# Substitutions in a minibinder against FlgB

A phenylalanine sits among leucines and isoleucines near the C-terminus of FlgB, a flagellar basal body rod protein from Planctomycetota. This aromatic side chain marked one end of the long, mostly helical site covered by a 94-residue minibinder. All structures and binding changes described here were predicted by computation, and none was observed experimentally.

Target sequence: MGLSDTNVVLLSKLLDLTATKNKVIANNIANVNTPGYKKSDVSFEKELIKAVESKDIRKIQNLQESISVSNAKGTRKSGNNVDLDQELVSFYQMSDRHNIYLEILSQKFKGMIAAIQGK

Starting binder sequence: MTELEKEIARAKKNIRVAGLILDTAEGVIKALKKQIKTAKDLYDLVKKGKKASVQALINYLEGLLKTFEDIYETTLKAYKRWKKLLKKLEKEAQ

Folding the sequences together gives this model.
Amino acid sequence: MGLSDTNVVLLSKLLDLTATKNKVIANNIANVNTPGYKKSDVSFEKELIKAVESKDIRKIQNLQESISVSNAKGTRKSGNNVDLDQELVSFYQMSDRHNIYLEILSQKFKGMIAAIQGK
Amino acid sequence: MTELEKEIARAKKNIRVAGLILDTAEGVIKALKKQIKTAKDLYDLVKKGKKASVQALINYLEGLLKTFEDIYETTLKAYKRWKKLLKKLEKEAQ
Repeated sequence: MGLSDTNVVLLSKLLDLTATKNKVIANNIANVNTPGYKKSDVSFEKELIKAVESKDIRKIQNLQESISVSNAKGTRKSGNNVDLDQELVSFYQMSDRHNIYLEILSQKFKGMIAAIQGK
Repeated sequence: MTELEKEIARAKKNIRVAGLILDTAEGVIKALKKQIKTAKDLYDLVKKGKKASVQALINYLEGLLKTFEDIYETTLKAYKRWKKLLKKLEKEAQ
């Protein structure tokens, strides 16, 4: 038992990635009125798919997200490219995914507890 | 719409969105606290040789909780800043 189970490692990585993306989104939203601000994006899906397809647990554990400044064209005269509605939708989506992954991890914990108790 | 009226509208939207983010982050924080409690229950049940592994998992979950607490705090600071701004703008519009 512990973090060496492949499913636990994958869920843990997904929790980290979604939490990191939400932190970046919150920072983008906090800067919606900052002149010249360019939002940051978090990318991890392609690298996650490659790591999972390799079936190498070490590649999943060592996966690094990419954080980059977005060149997306904004509509504001200030040069700020934050779209508040888009960031809010993204925050909801990542928060929902985070909670789903957390619930799956909870079921693994409950299963381990039941096994220890002989149930 | 005047420039002042546009600024008021933007401040109001910023406040509303920040409020929604705060509510959502609070939900994630509550879910994490529940999971940490479950992990601590597991810690009490495992054999002595496995307690270090379960403690590492608890520490990991507490790190995630801190991340969402930081999200909440960052958003709350922006929320308060925009409420103060809105009050100033509405006074200017009188």

The binder's helix 1 ran from the target's Leu84 past that phenylalanine, Phe109, to Gln117. Helix 2 lay mainly against the target's N-terminal region. Each mutant was made from the best design so far and compared with it.

## Thr24 to Val and Ala25 to Phe

With Thr24 changed to Val and Ala25 to Phe, the modelled interface deteriorated sharply. Thr24 had rested against the target's Phe91 and Tyr92, while Ala25 only grazed Phe91. The mutant had no reliable binding position. A phenyl ring may have been too large for the space, but the two substitutions were not tested separately.

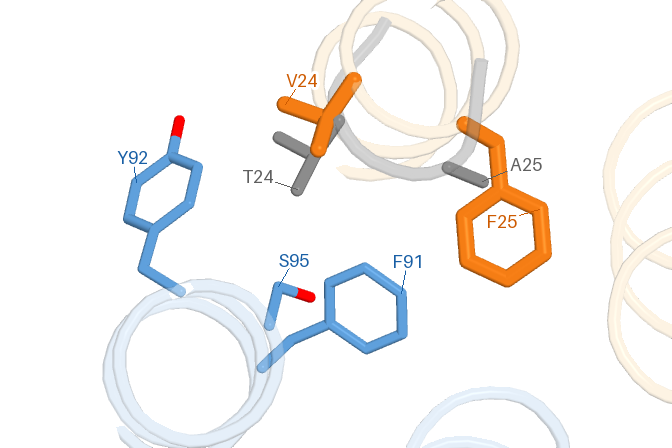
Thr24 to Val and Ala25 to Phe, laid onto the earlier pose near target Phe91, Tyr92 and Ser95, with old side chains gray, new ones orange and target residues blue. Here and below, any dashes link polar atoms that lie close in one sampled model; the text goes by what most predictions agree on, which may be fewer bonds.

## Gln35 to Leu

Replacing Gln35 with Leu made predicted binding much stronger. The glutamine in helix 1 had touched the target's Leu102, Ser106 and Phe109 and hydrogen-bonded to Ser106. Leucine gave up that bond, kept those neighbours and reached Leu105 too. Nonpolar packing probably suited this greasy patch better than an amide did. The mutant became the best design so far.

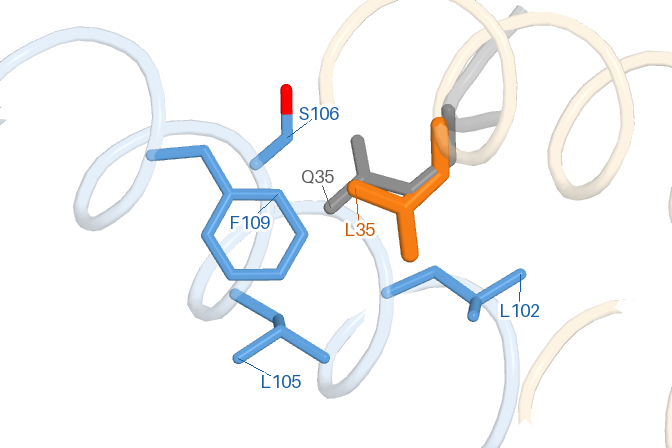
Gln35 to Leu, with target Leu102, Leu105, Ser106 and Phe109.

## Ala31 to Trp and Ser53 to Leu

Changing Ala31 to Trp and Ser53 to Leu left predicted binding about the same. Alanine had barely reached the target's Asn99 and Leu102, whereas tryptophan lay against Glu103 and Ser106. Position 53 only brushed the target's Leu3 with either side chain. The added bulk brought no net benefit and was not kept.

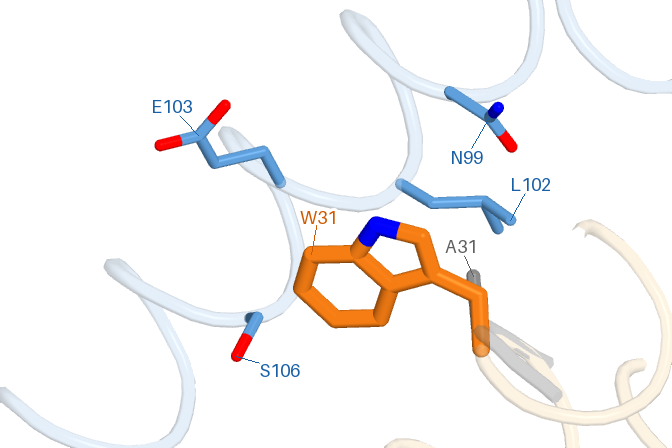
Ala31 to Trp, with target Asn99, Leu102, Glu103 and Ser106.

## Ile21 to Arg

When Ile21 became Arg, predicted binding was far weaker. Isoleucine had nestled among the target's Ile29, Leu88 and Phe91, and the mutant could not be placed with confidence. Burying a long, charged side chain in this hydrophobic cluster was probably too costly.

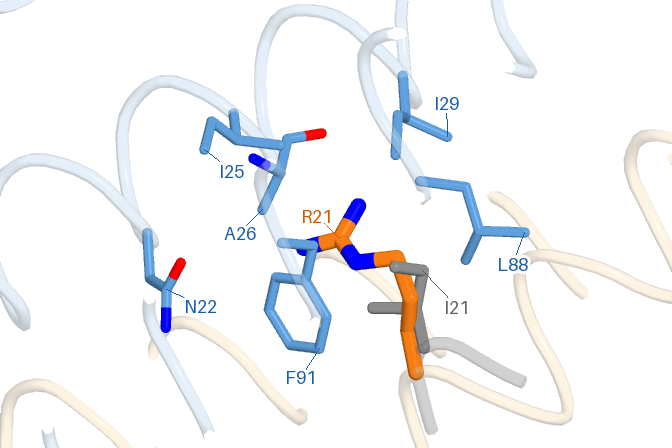
Ile21 to Arg, with target Asn22, Ile25, Ala26, Ile29, Leu88 and Phe91.

## Leu20 to Ala and Phe68 to Met

The mutant combining Leu20 to Ala with Phe68 to Met showed little change in the modelled interface. Alanine still touched the target's Leu88. Methionine did not steadily hold the phenylalanine's contacts with target Ala19, Asn22 and His98, which suggested that these were dispensable. Neither substitution was retained.

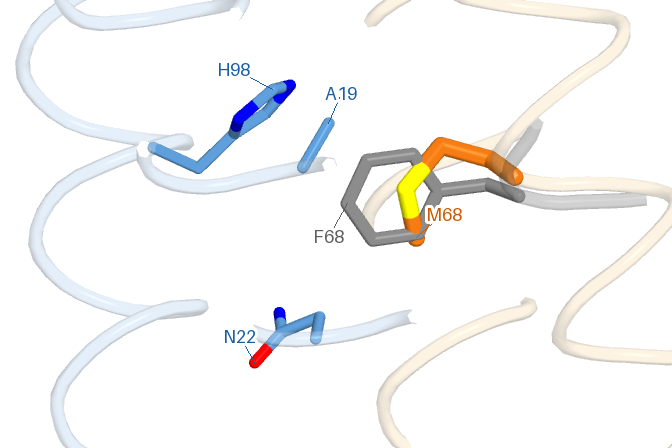
Phe68 to Met, with target Ala19, Asn22 and His98.

## Arg81 to Trp

Substituting Trp for Arg81 weakened predicted binding greatly. Arginine, in helix 2, had hydrogen-bonded to the backbone of the target's Ala30; tryptophan merely skimmed Asn33. The flexible donor may have anchored this end of the binder in a way that a rigid ring could not.

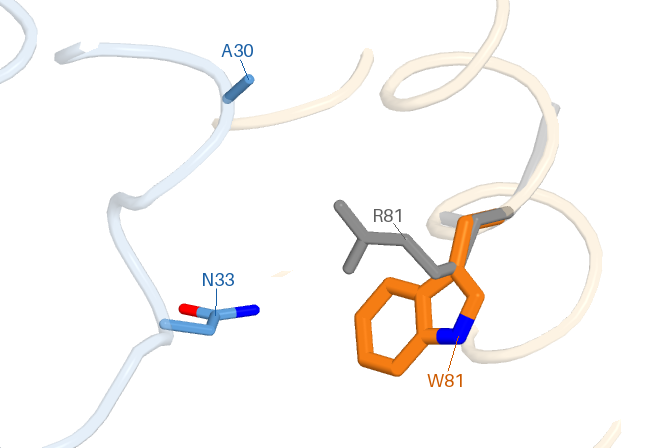
Arg81 to Trp, with target Ala30 and Asn33.

## Ala78 to Lys

With Ala78 changed to Lys, the modelled interface deteriorated severely. Alanine had sat against the target's Ala30. The mutant bound in a different pose, with lysine beside Ile116 and Gln117 at the site's opposite end. The original close fit probably left no room for a long side chain.

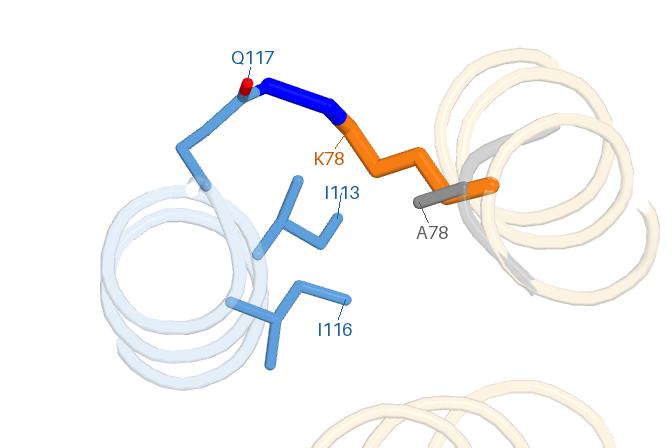
Ala78 to Lys, with the old binder laid onto the new pose near target Ile113, Ile116 and Gln117.

## Ile71 to Val

Shortening Ile71 to Val hardly altered predicted binding. Valine lost touch with the target's Asn22 but stayed against Lys23 and Phe91, so a smaller branched side chain apparently sufficed. With nothing gained, isoleucine remained.

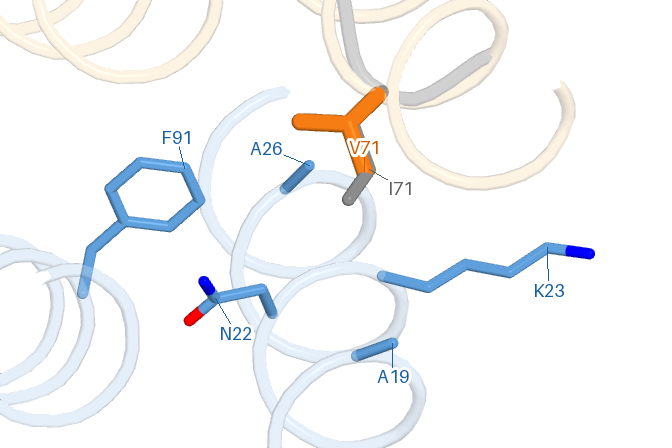
Ile71 to Val, with target Ala19, Asn22, Lys23, Ala26 and Phe91.

## Leu20 to Phe and Asp70 to Lys

After Leu20 was changed to Phe and Asp70 to Lys, predicted binding was weaker. The pose changed, taking position 20 from the target's Leu88 to Val8 and Met112. Asp70 had formed a salt bridge with the target's Lys23, but lysine found no lasting partner. Charge repulsion, crowding by the ring, or both could have been responsible.

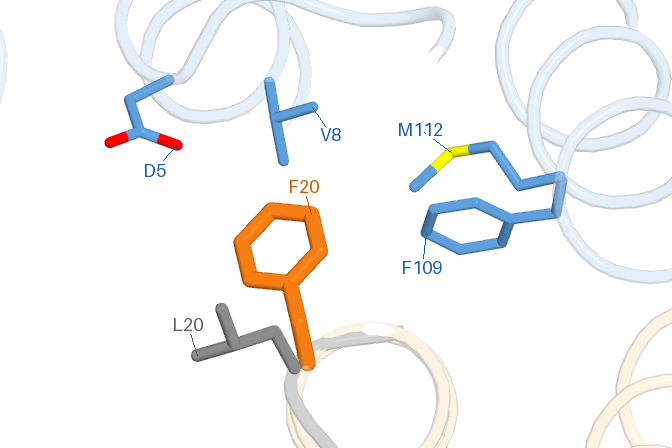
Leu20 to Phe, with the old binder laid onto the new pose near target Asp5, Val8, Phe109 and Met112.

## Leu61 to Trp and Ala78 to Leu

Pairing Leu61 to Trp with Ala78 to Leu left predicted binding roughly level, although the pose changed. Leu61 had grazed the target's Leu105 and Phe109; tryptophan instead met Ser95 and hydrogen-bonded to Asn99. Position 78 again left the target's Ala30 for Ile116 and Gln117, consistent with larger side chains not fitting the original arrangement. The mutant was set aside.

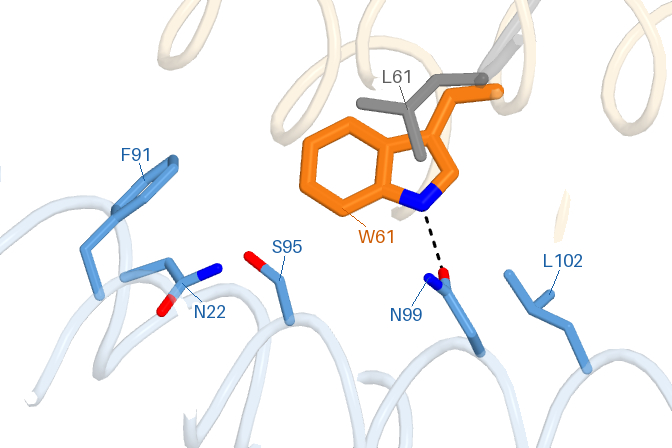
Leu61 to Trp, with the old binder laid onto the new pose near target Asn22, Phe91, Ser95, Asn99 and Leu102.

## Leu35 to Gln and Leu45 to Lys

Returning Leu35 to Gln while changing Leu45 to Lys caused the modelled interface to deteriorate. Glutamine regained its hydrogen bond to the target's Ser106 but lacked leucine's contacts with Leu105 and Phe109. Leu45 had covered the target's Ile113, Ile116 and Gln117, whereas lysine only brushed the last two. Given the earlier result at position 35, the reversal alone could explain the loss.

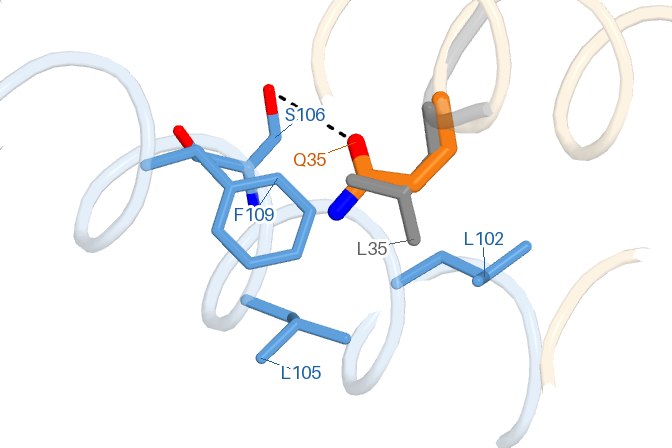
Leu35 to Gln, with target Leu102, Leu105, Ser106 and Phe109.

## Leu64 to Lys

Exchanging Leu64 for Lys made no appreciable difference to predicted binding. Packing against the target's Leu15 gave way to a salt bridge with Asp16, apparently an even trade. Leucine was kept.

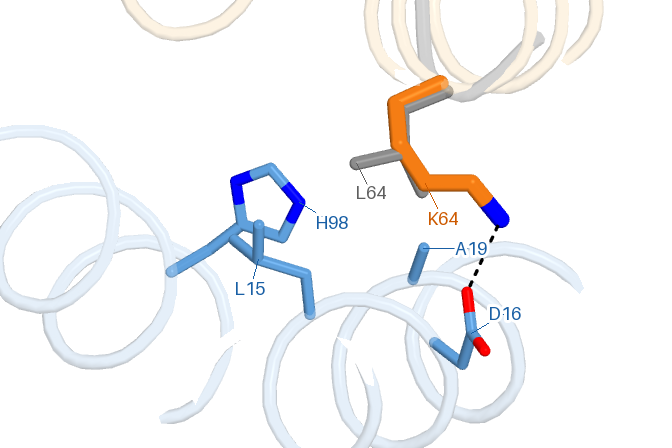
Leu64 to Lys, with target Leu15, Asp16, Ala19 and His98.

## Ala31 to Ile and Tyr60 to Lys

With Ala31 changed to Ile and Tyr60 to Lys, the modelled interface improved. Isoleucine packed against the target's Asn99 and Leu102, which alanine had scarcely reached. Tyr60, in helix 2, had hydrogen-bonded to the target's Asp16 and the Ser12 backbone; lysine left Ser12 and formed a salt bridge with Asp16. Closer packing, charge pairing or both may have helped. This mutant became the best design so far.

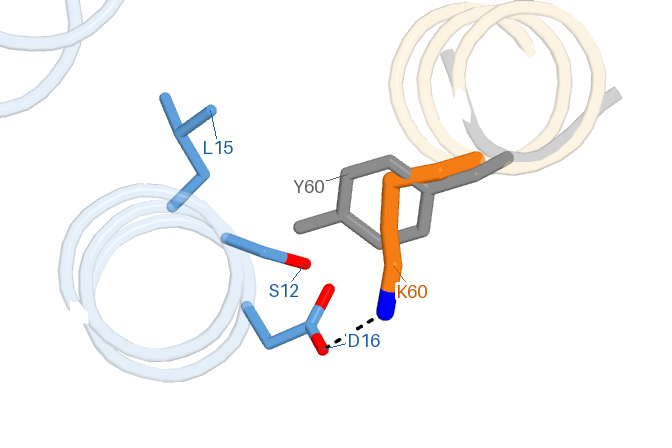
Tyr60 to Lys, with target Ser12, Leu15 and Asp16.

## Val28 to Ile

Enlarging Val28 to Ile left the modelled interface about as good as before. Valine had lightly touched the target's Ser95, His98 and Asn99. Isoleucine settled against Ser95, but the binder's Ile31 lost contact with the target's Asn99, perhaps offsetting any gain. Valine stayed.

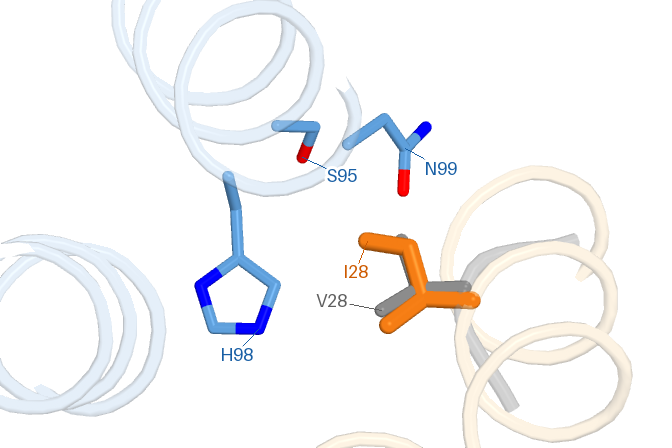
Val28 to Ile, with target Ser95, His98 and Asn99.

## Lys13 to His

Predicted binding held steady when Lys13 became His. Lysine had leaned on the target's Leu84 and formed a salt bridge with Asp85. Histidine hydrogen-bonded to Asp85, which seemed an adequate replacement, but it was not adopted.

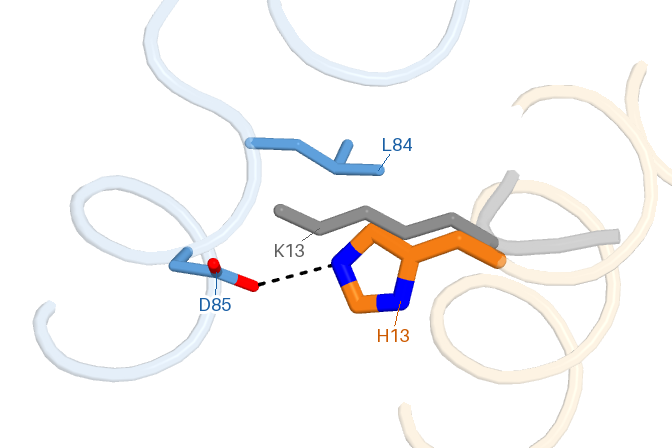
Lys13 to His, with target Leu84 and Asp85.

## Lys13 to Tyr and Asp70 to Tyr

Changing both Lys13 and Asp70 to Tyr had little effect on predicted binding. Tyr13 lay against the target's Leu84 and Asp85, hydrogen-bonding to the latter. Tyr70 lay along the target's Lys23 and hydrogen-bonded to Asn27. Packing and hydrogen bonds apparently compensated for the lost salt bridges, and the best design so far stood.

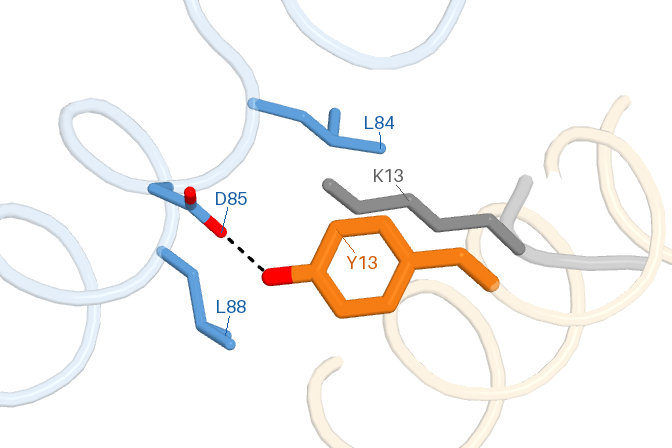
Lys13 to Tyr, with target Leu84, Asp85 and Leu88.

## Val28 to Ile and Thr67 to Ile

Combining Val28 to Ile with Thr67 to Ile made predicted binding much weaker. Ile28 again met the target's Ser95, and Ile67 touched Ala19 and Lys23 just as threonine had. Because Ile28 alone had been neutral, the loss pointed to Ile67 or to the combination. The contacts did not explain it.

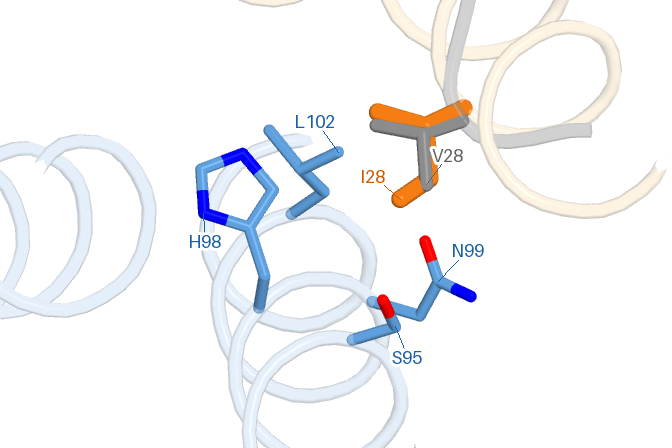
Val28 to Ile, with target Ser95, His98, Asn99 and Leu102.

## The resulting design

The best design overall carried Ala31 to Ile, Gln35 to Leu and Tyr60 to Lys. Its interface was modelled with confidence, and its predicted binding was much stronger than that of the starting design.

Final binder sequence: MTELEKEIARAKKNIRVAGLILDTAEGVIKILKKLIKTAKDLYDLVKKGKKASVQALINKLEGLLKTFEDIYETTLKAYKRWKKLLKKLEKEAQ

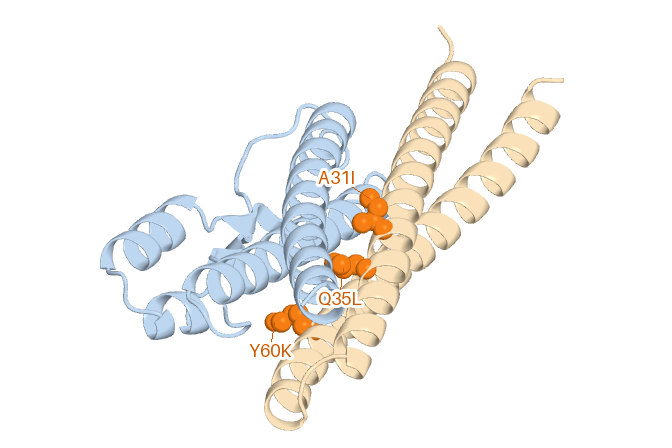
The final complex, with the target pale blue, the binder pale orange and the side chains that differ from the start as orange spheres.

## What FlgB asks of a binder

The predictions favored hydrophobic side chains at two places on helix 1: Leu35 against the target's Leu102, Leu105 and Phe109, and Ile21 among the target's Ile29, Leu88 and Phe91. They also favored Ile31 beside the target's Leu102 together with Lys60 opposite Asp16, although only as a pair. On helix 2, the original pose was best served by a small residue at position 78 and by Arg81 bonding to the backbone of the target's Ala30.

Binder positions 13, 64 and 71 tolerated the alternatives tried, and additional contacts alone did not ensure stronger predicted binding. The predictions argued against arginine at 21, glutamine at 35, lysine at 78 and tryptophan at 81. They also disfavored Val24 with Phe25, Phe20 with Lys70, and Ile67 with Ile28.